An arginine on a loop, with an aspartate as its neighbor, marked out this site on a fimbrial-type adhesion domain-containing protein from the Vibrio harveyi group. A 70-residue minibinder was varied against it, each new design being made from the best one so far, the incumbent. All structures and outcomes here are computational predictions, and none was measured experimentally.

Target sequence: MKSMIRFNAYISLFLFSFSFHSFAVDMNFKGELLDSPCIIDPNNSDIDVTLRDIPALNMNYLPGKSVEMPFQIKLINCNLNQAGAISIYFNGETEEGMGNLQHKYLKVSGQNEGKIGLGVLDEQGELVTIGEGDSGYPIEINDENITVNFSAFIKSTPDALENKSVVADNYSARATFEVRYE

Starting binder: MVKVYPPEYDPEYNELVYDLEVKGHKVVAYRNLTRFPPGREDYQIDADPEGFEYREEIYEALGEYVAAEQ

Predicted structure:
């Protein structure tokens, strides 16, 4: 009786101490809560773009550009009673090595950081503006489910072309997007 | 000297994939279908360094092949 009580007391105190050091799980959520007319798939708050490998020789000679890889942004539960349009805005780190076009190109990771940038084309084949740009990509609400088509490609910076400094490596770029009611 | 084989469509990239042969080197070229007529920047050449030396002939042959398809 005495030893059982003392044994239980020690276990209870020990467990009680660990219970108050609760195991919090750190979760990283990205997104925006806005007056949005559509729902974005929760897994689309970031854009990871990985293109097929390309011989560095292609990137070191004009046109210094890859072919384009299509991708999509899907909007669901859109309110068809909205009178206005919505716009998609892309955000991310830009490639300063593109000079006056730096706002059109995302920075890539890997050995070719500073030597190539990632561009995104809209359905009309026009480069989207990243971050500090003055306009989003407008979308007309004409269905409860809307698929917006884009494509991504890489392009060598002017300095990388001059120096033929692109090397064989994997790369990726990151962007986030937001949908704004217009 | 440049042989262009009939392309295959790749729906994942929305592109045509060309097999070519130039001076005994095997070359692959990928062509986006977002623009017509295609310019040089609509192709990606996948070749070893020796095959890539013929890039000008490859672009010319691809342009001629596409024009003949019209």
């Amino acid at each position: 009786m005495k030893s059982m009580i003392r044994f239980n007391a020690y276990i209870s105190l020990f467990l009680f101490s660990f219970s108050f050091h609760s195991f919090a799980v750190d979760m990283n959520f990205k997104g925006e809560l806005l007056d949005s007319p559509c729902i974005i798939d929760p897994n689309n708050s970031d854009i990871d773009v990985t293109l097929r490998d390309i011989p560095a020789l292609n990137m070191n000679y004009l046109p210094g550009k890859s072919v384009e890889m299509p991708f999509q942004i899907k909007l669901i539960n859109c309110n068809l009673n909205q009178a206005g349009a919505i716009s998609i805005y892309f955000n991310g780190e830009t490639e300063e090595g593109m000079g006056n076009l730096q706002h059109k190109y995302l920075k890539v990771s890997g050995q070719n950081e500073g030597k190539i940038g990632l561009g995104v084309l809209d359905e009309q084949g026009e480069l989207v503006t990243i971050g500090e740009g003055d306009s989003g990509y407008p979308i007309e609400i004409n269905d409860e489910n809307i698929t917006v088509n884009f494509s991504a490609f890489i392009k060598s910076t002017p300095d990388a072309l001059e120096n033929k400094s692109v090397v064989a490596d994997n790369y990726s770029a990151r962007a986030t997007f937001e949908v704004r009611y217009e | 000297m440049v042989k262009v084989y009939p392309p295959e469509y790749d729906p994942e990239y929305n592109e045509l994939v060309y097999d070519l042969e130039v001076k005994g080197h095997k070359v692959v070229a990928y062509r986006n279908l977002t623009r017509f007529p295609p310019g040089r920047e609509d192709y990606q050449i996948d070749a070893d360094p020796e095959g890539f030396e013929y890039r000008e002939e490859i672009y010319e042959a691809l342009g001629e092949y596409v024009a003949a398809e019209q």

The site was mostly loop. One stretch of the target ran from T50 through R52 to P55, a helix carried L57 and N58, and further loop residues from Y61 to E68 led into a strand at M69.

The first design carried D10E. Binder D10, on the second strand, had formed a salt bridge with target R52. The model suggested that D10E enhanced recognition of the target. The longer glutamate only grazed R52 and the salt bridge was gone, so the contacts did not explain the gain. D10E was carried forward.

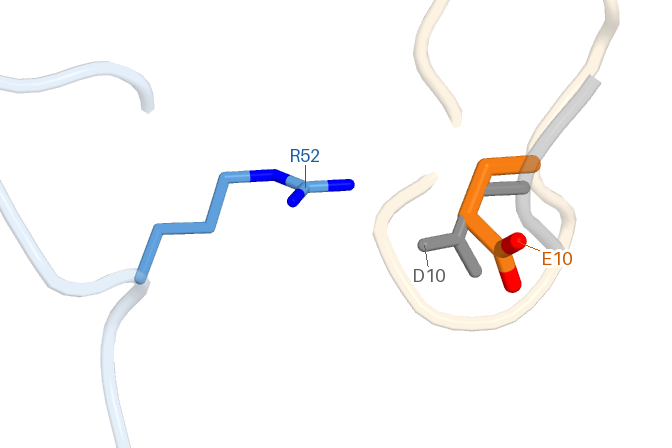
D10E beside target R52, with the old side chain in gray, the new one in orange and the target in blue. The close-ups each come from a single predicted structure, whose polar contacts are dashed; some don't hold up in repeat predictions, and the text doesn't count them.

Y13N/N32T altered two binder loop residues. Y13 had rested against target R52 and M69, while N32 had lain against target V67 and E68 and hydrogen-bonded to the E68 backbone. Predicted affinity was severely compromised, and the model could not place the binder reliably. Losing the aromatic ring or putting a branched side chain at position 32 could each have been responsible. Neither change was kept.

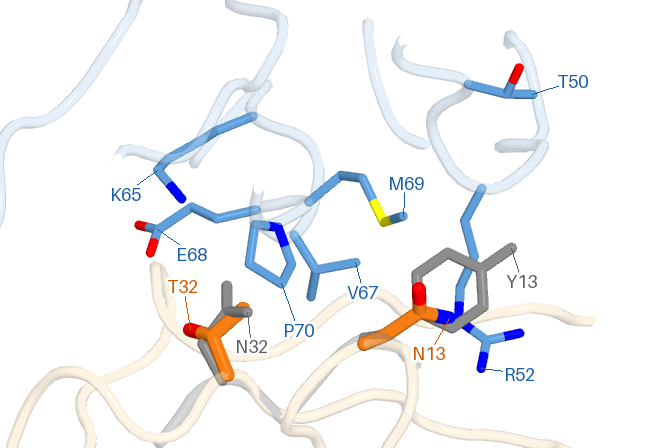
Y13N/N32T laid onto the earlier design's pose, with target residues including R52, V67, E68 and M69.

N32D changed only the binder asparagine that met target V67 and E68. It was predicted to make the binder bind worse. The aspartate kept the packing and the backbone hydrogen bond, but brought a negative charge close to E68, and binder D42 now sat near that glutamate too. Since asparagine and aspartate are nearly the same shape, repulsion was the likely cause. The incumbent stayed.

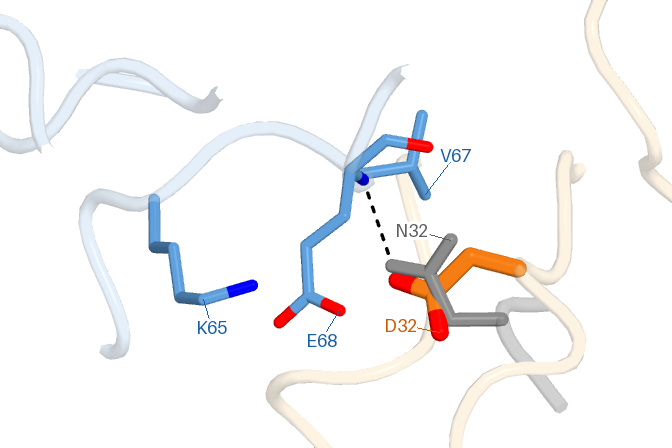
N32D with target K65, V67 and E68.

N32S/E41L paired a smaller residue at that position with a change to binder E41, a loop residue that had leaned on target P63 and made a backbone hydrogen bond to K65. The model suggested that the pair left affinity far lower than before. No trustworthy arrangement of the complex emerged, and this design alone could not show which change did the damage. It was set aside.

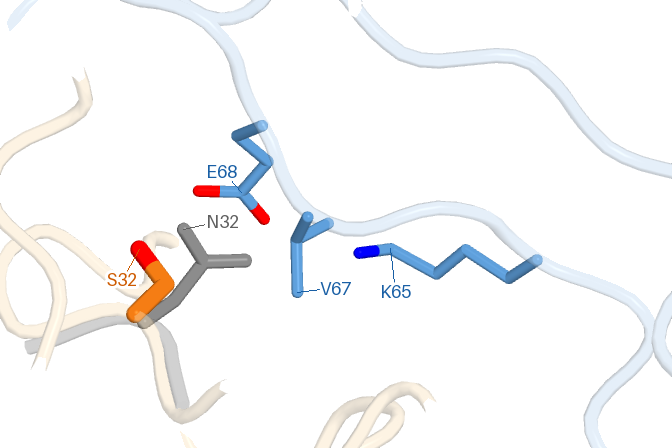
N32S laid onto the earlier design's pose, near target K65, V67 and E68.

In R40H/I45N, binder loop residue R40 had only brushed target P63, and I45, on the fifth strand, had hydrogen-bonded through its backbone to target N58. Predicted recognition was much poorer than in the incumbent, and the binder's position became uncertain. Asparagine can offer the same backbone bond but favors strands less than isoleucine, so it may have loosened that segment. The histidine could equally have been at fault, and both were dropped.

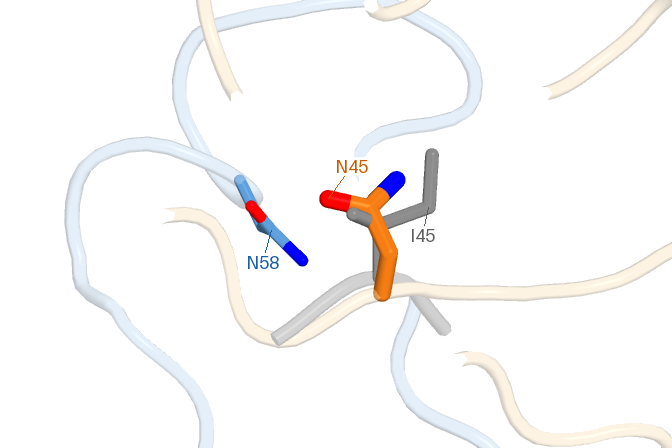
I45N laid onto the earlier design's pose, beside target N58.

E15D/Q44A shortened two strand residues of the binder. E15 had lain along target R52 and formed a salt bridge with it. Q44 had packed against target I54 and V67 and hydrogen-bonded to the backbones of D53 and V67. The model suggested that the pair greatly enhanced recognition. D15 kept the salt bridge without the packing, A44 made only faint contact with I54, N58 and V67, and binder Y30 now reached I54. A better-placed charge or a closer fit might have explained the gain, but the two changes were not separable here. This design became the incumbent.

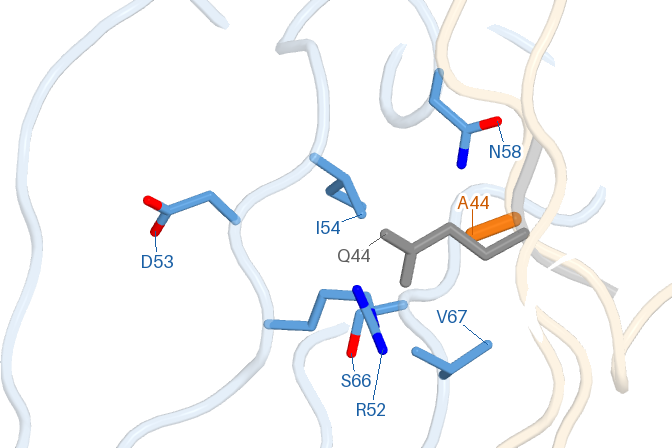
Q44A with target R52, D53, I54, N58, S66 and V67.

V17I/E41L enlarged binder V17, a third-strand residue in glancing contact with target R52, and again replaced the glutamate that met target P63 and K65. Predicted affinity was badly compromised, with no dependable placement of the binder. E41L had now appeared in two such designs, which made it the suspect, although it was never tried alone. Leucine may have unsettled the loop or removed a useful negative charge near K65. Neither change was retained.

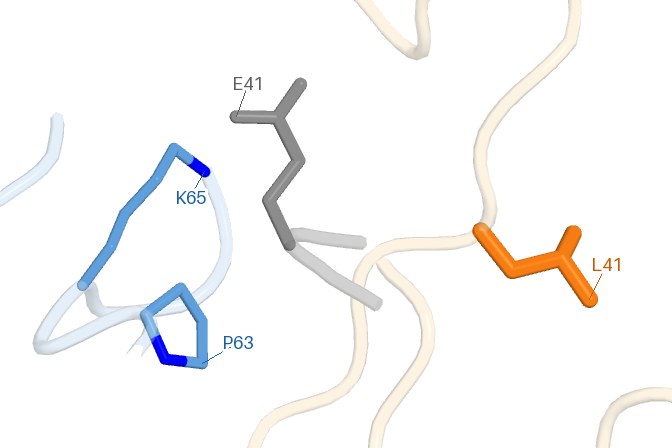
E41L laid onto the earlier design's pose, near target P63 and K65.

R40W/R55Y exchanged two binder arginines for aromatics. R40 had been at the fringe of target P63, and R55, in the first helix, had rested on target Y61. The changes were predicted to make the binder bind far worse, and the model settled on no convincing complex. The rings may have fitted poorly where flexible side chains had been, or the lost positive charges may have mattered. Blame could not be divided, and the incumbent stood.

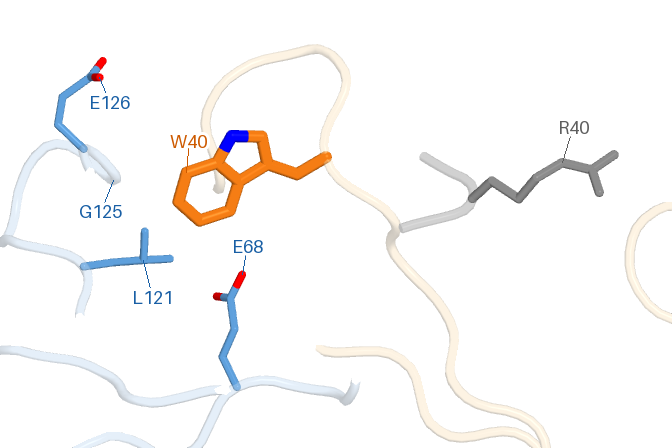
R40W laid onto the earlier design's pose, with target E68, L121, G125 and E126.

A44Q restored glutamine where the binder's alanine had lightly touched target I54, N58 and V67. The model suggested that this left affinity about where it was. Q44 regained its hydrogen bonds to the D53 and V67 backbones and its packing against I54 and V67, while binder Y30 lost I54. The two arrangements seemed a fair trade, which pointed to E15D as the source of the earlier large gain. The incumbent kept its alanine.

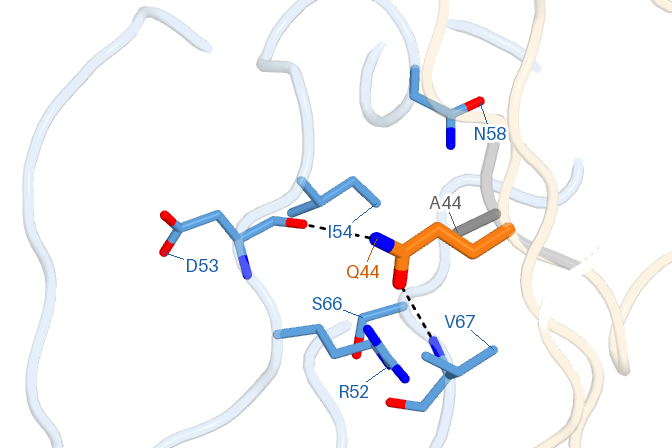
A44Q with target R52, D53, I54, N58, S66 and V67.

D15E/R40K lengthened the binder aspartate that bridged to target R52 and swapped the arginine that skimmed target P63 for lysine. Predicted recognition was far poorer than in the incumbent. E15 kept the salt bridge and lay along R52 again, K40 packed against P63, and binder Y30 lost contact with V67. The result fitted a preference for the shorter acid at position 15, though the lysine may have contributed. The design was discarded.

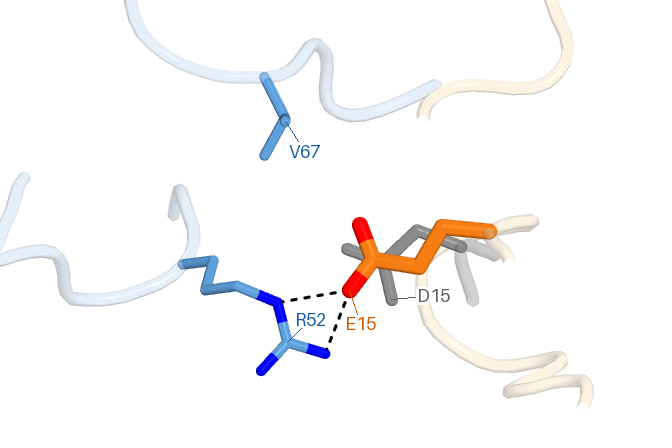
D15E with target R52 and V67.

N32S/A44Q combined two changes seen earlier. Binder N32 had been against target V67 and E68, bonding to the E68 backbone, and A44 had been in light contact with I54, N58 and V67. The model suggested that the combination enhanced recognition. S32 hydrogen-bonded to E68, and Q44 bonded to the D53 and V67 backbones while packing against I54, S66 and V67. Binder Y30 lost I54, and binder D46 lost P55.

Because A44Q alone had made little difference, the serine probably supplied the gain, at least alongside glutamine. A small, neutral hydroxyl can donate a hydrogen bond to E68 without the charge of aspartate or the branching of threonine. This also strengthened the suspicion that E41L had spoiled N32S/E41L. Both N32S and A44Q entered the incumbent.

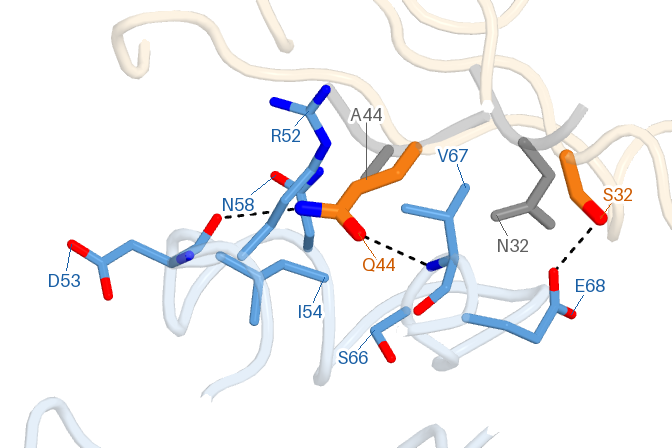
N32S/A44Q with target D53, I54, S66, V67 and E68 among the residues drawn.

I45E/P49Q changed the binder isoleucine whose backbone bonded to target N58, together with a first-helix proline that sat against target L57. Predicted affinity was heavily compromised. E45 kept the backbone bond, but Q49 hardly reached L57. Elsewhere, binder N14 met target P70 and S32 met V67, while Q44 lost S66 and D42 came near the like charge of E68. Weaker nonpolar contact at L57 or a shifted strand could have accounted for the drop. Neither change was carried forward.

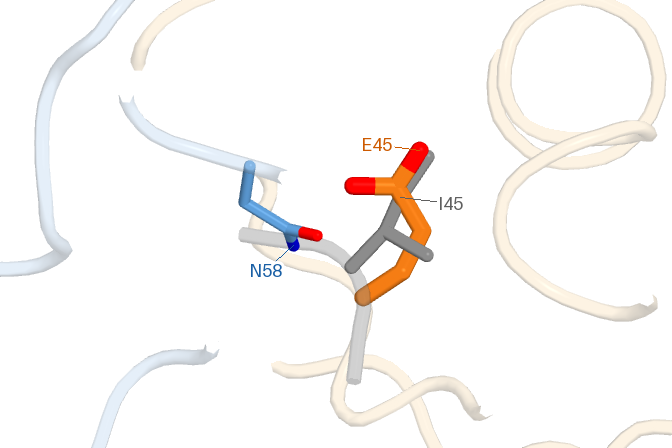
I45E beside target N58.

F52A removed a ring from the binder's first helix that had nestled against target L57, N58 and Y61. It was predicted to make the binder bind far worse. Alanine kept only a trace of contact with L57, and a new contact between binder D46 and target P55 did not compensate. The phenylalanine had most likely been covering this largely nonpolar patch, which a methyl group could not span. F52 stayed.

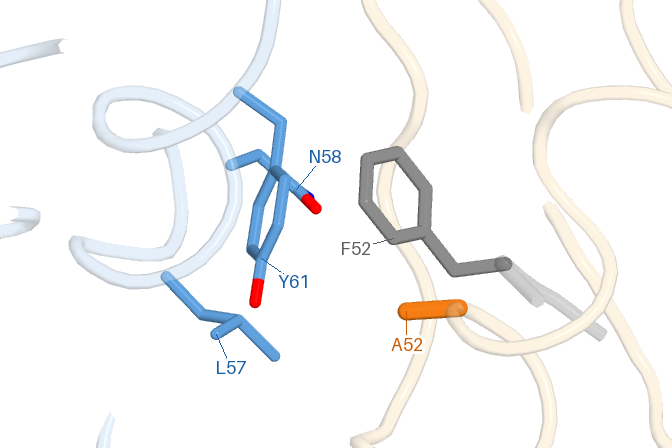
F52A with target L57, N58 and Y61.

Y30F took the hydroxyl off a fourth-strand binder tyrosine that lay against target R52 and V67. The model suggested that affinity remained roughly unchanged. Phenylalanine made the same contacts, implying that the ring did the work and the hydroxyl added little. The incumbent kept tyrosine.

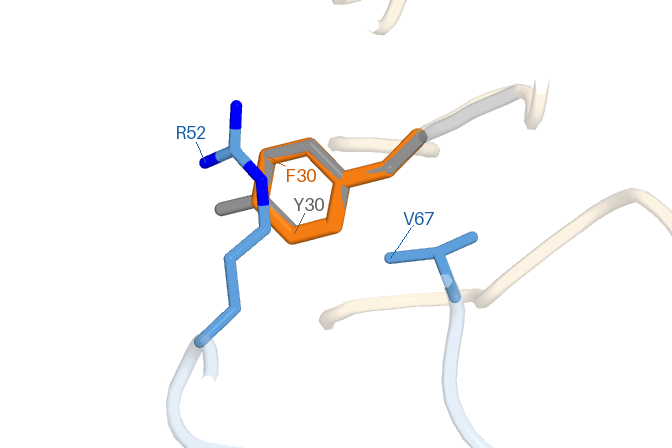
Y30F with target R52 and V67.

R40Y replaced only the binder arginine, which by then grazed target L62 and P63. Predicted recognition was much poorer than in the incumbent. Tyrosine made slight contact with P63 alone, too small a difference to explain the loss. Designs with histidine, tryptophan or lysine here had also fared badly, though each had a second change. Arginine may have supported the binder's own loop in a way that even lysine could not. The change was rejected.

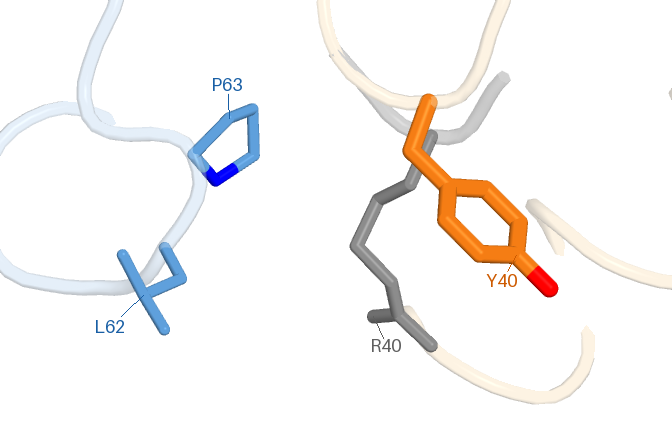
R40Y with target L62 and P63.

The best design overall was the one produced by N32S/A44Q. It differed from the start by D10E/E15D/N32S, position 44 having returned to glutamine. It was predicted to bind far better than the starting binder, and its interface was modelled with confidence.

Final binder: MVKVYPPEYEPEYNDLVYDLEVKGHKVVAYRSLTRFPPGREDYQIDADPEGFEYREEIYEALGEYVAAEQ

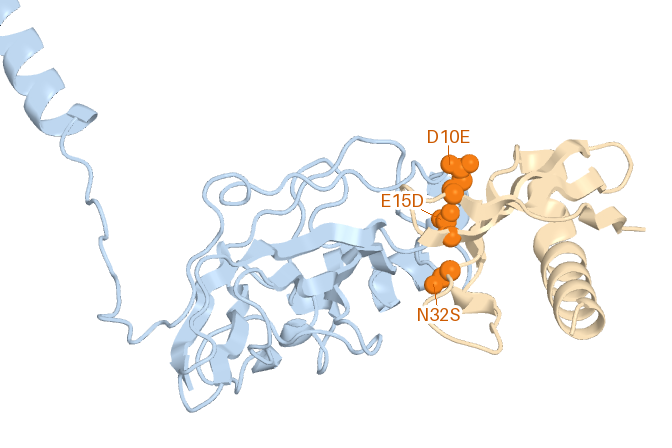
The whole final complex, with the target in pale blue, the binder in pale orange and side chains that differ from the start as orange spheres.

Around target R52, the predictions favored a short acid at binder position 15, flanked by the rings of Y13 and Y30, with phenylalanine serving equally at 30. Glutamate was preferred to aspartate at 10, for no evident reason. Near target E68 they favored neutral hydrogen-bond donors, with serine at 32 joining the unchanged T34. Position 44 accepted glutamine or alanine. The target's L57, N58 and Y61 called for a large nonpolar side chain such as binder F52, with P49 and R55 beside it. Binder E41 and I45 made backbone hydrogen bonds to target K65 and N58.

The predictions argued against an acid at binder position 32, a small residue at 52, and replacing R40 despite its slight contact. Leucine at 41, polar residues at 45 and changes to Y13, V17, P49 or R55 also looked risky, although these were seen only in paired changes.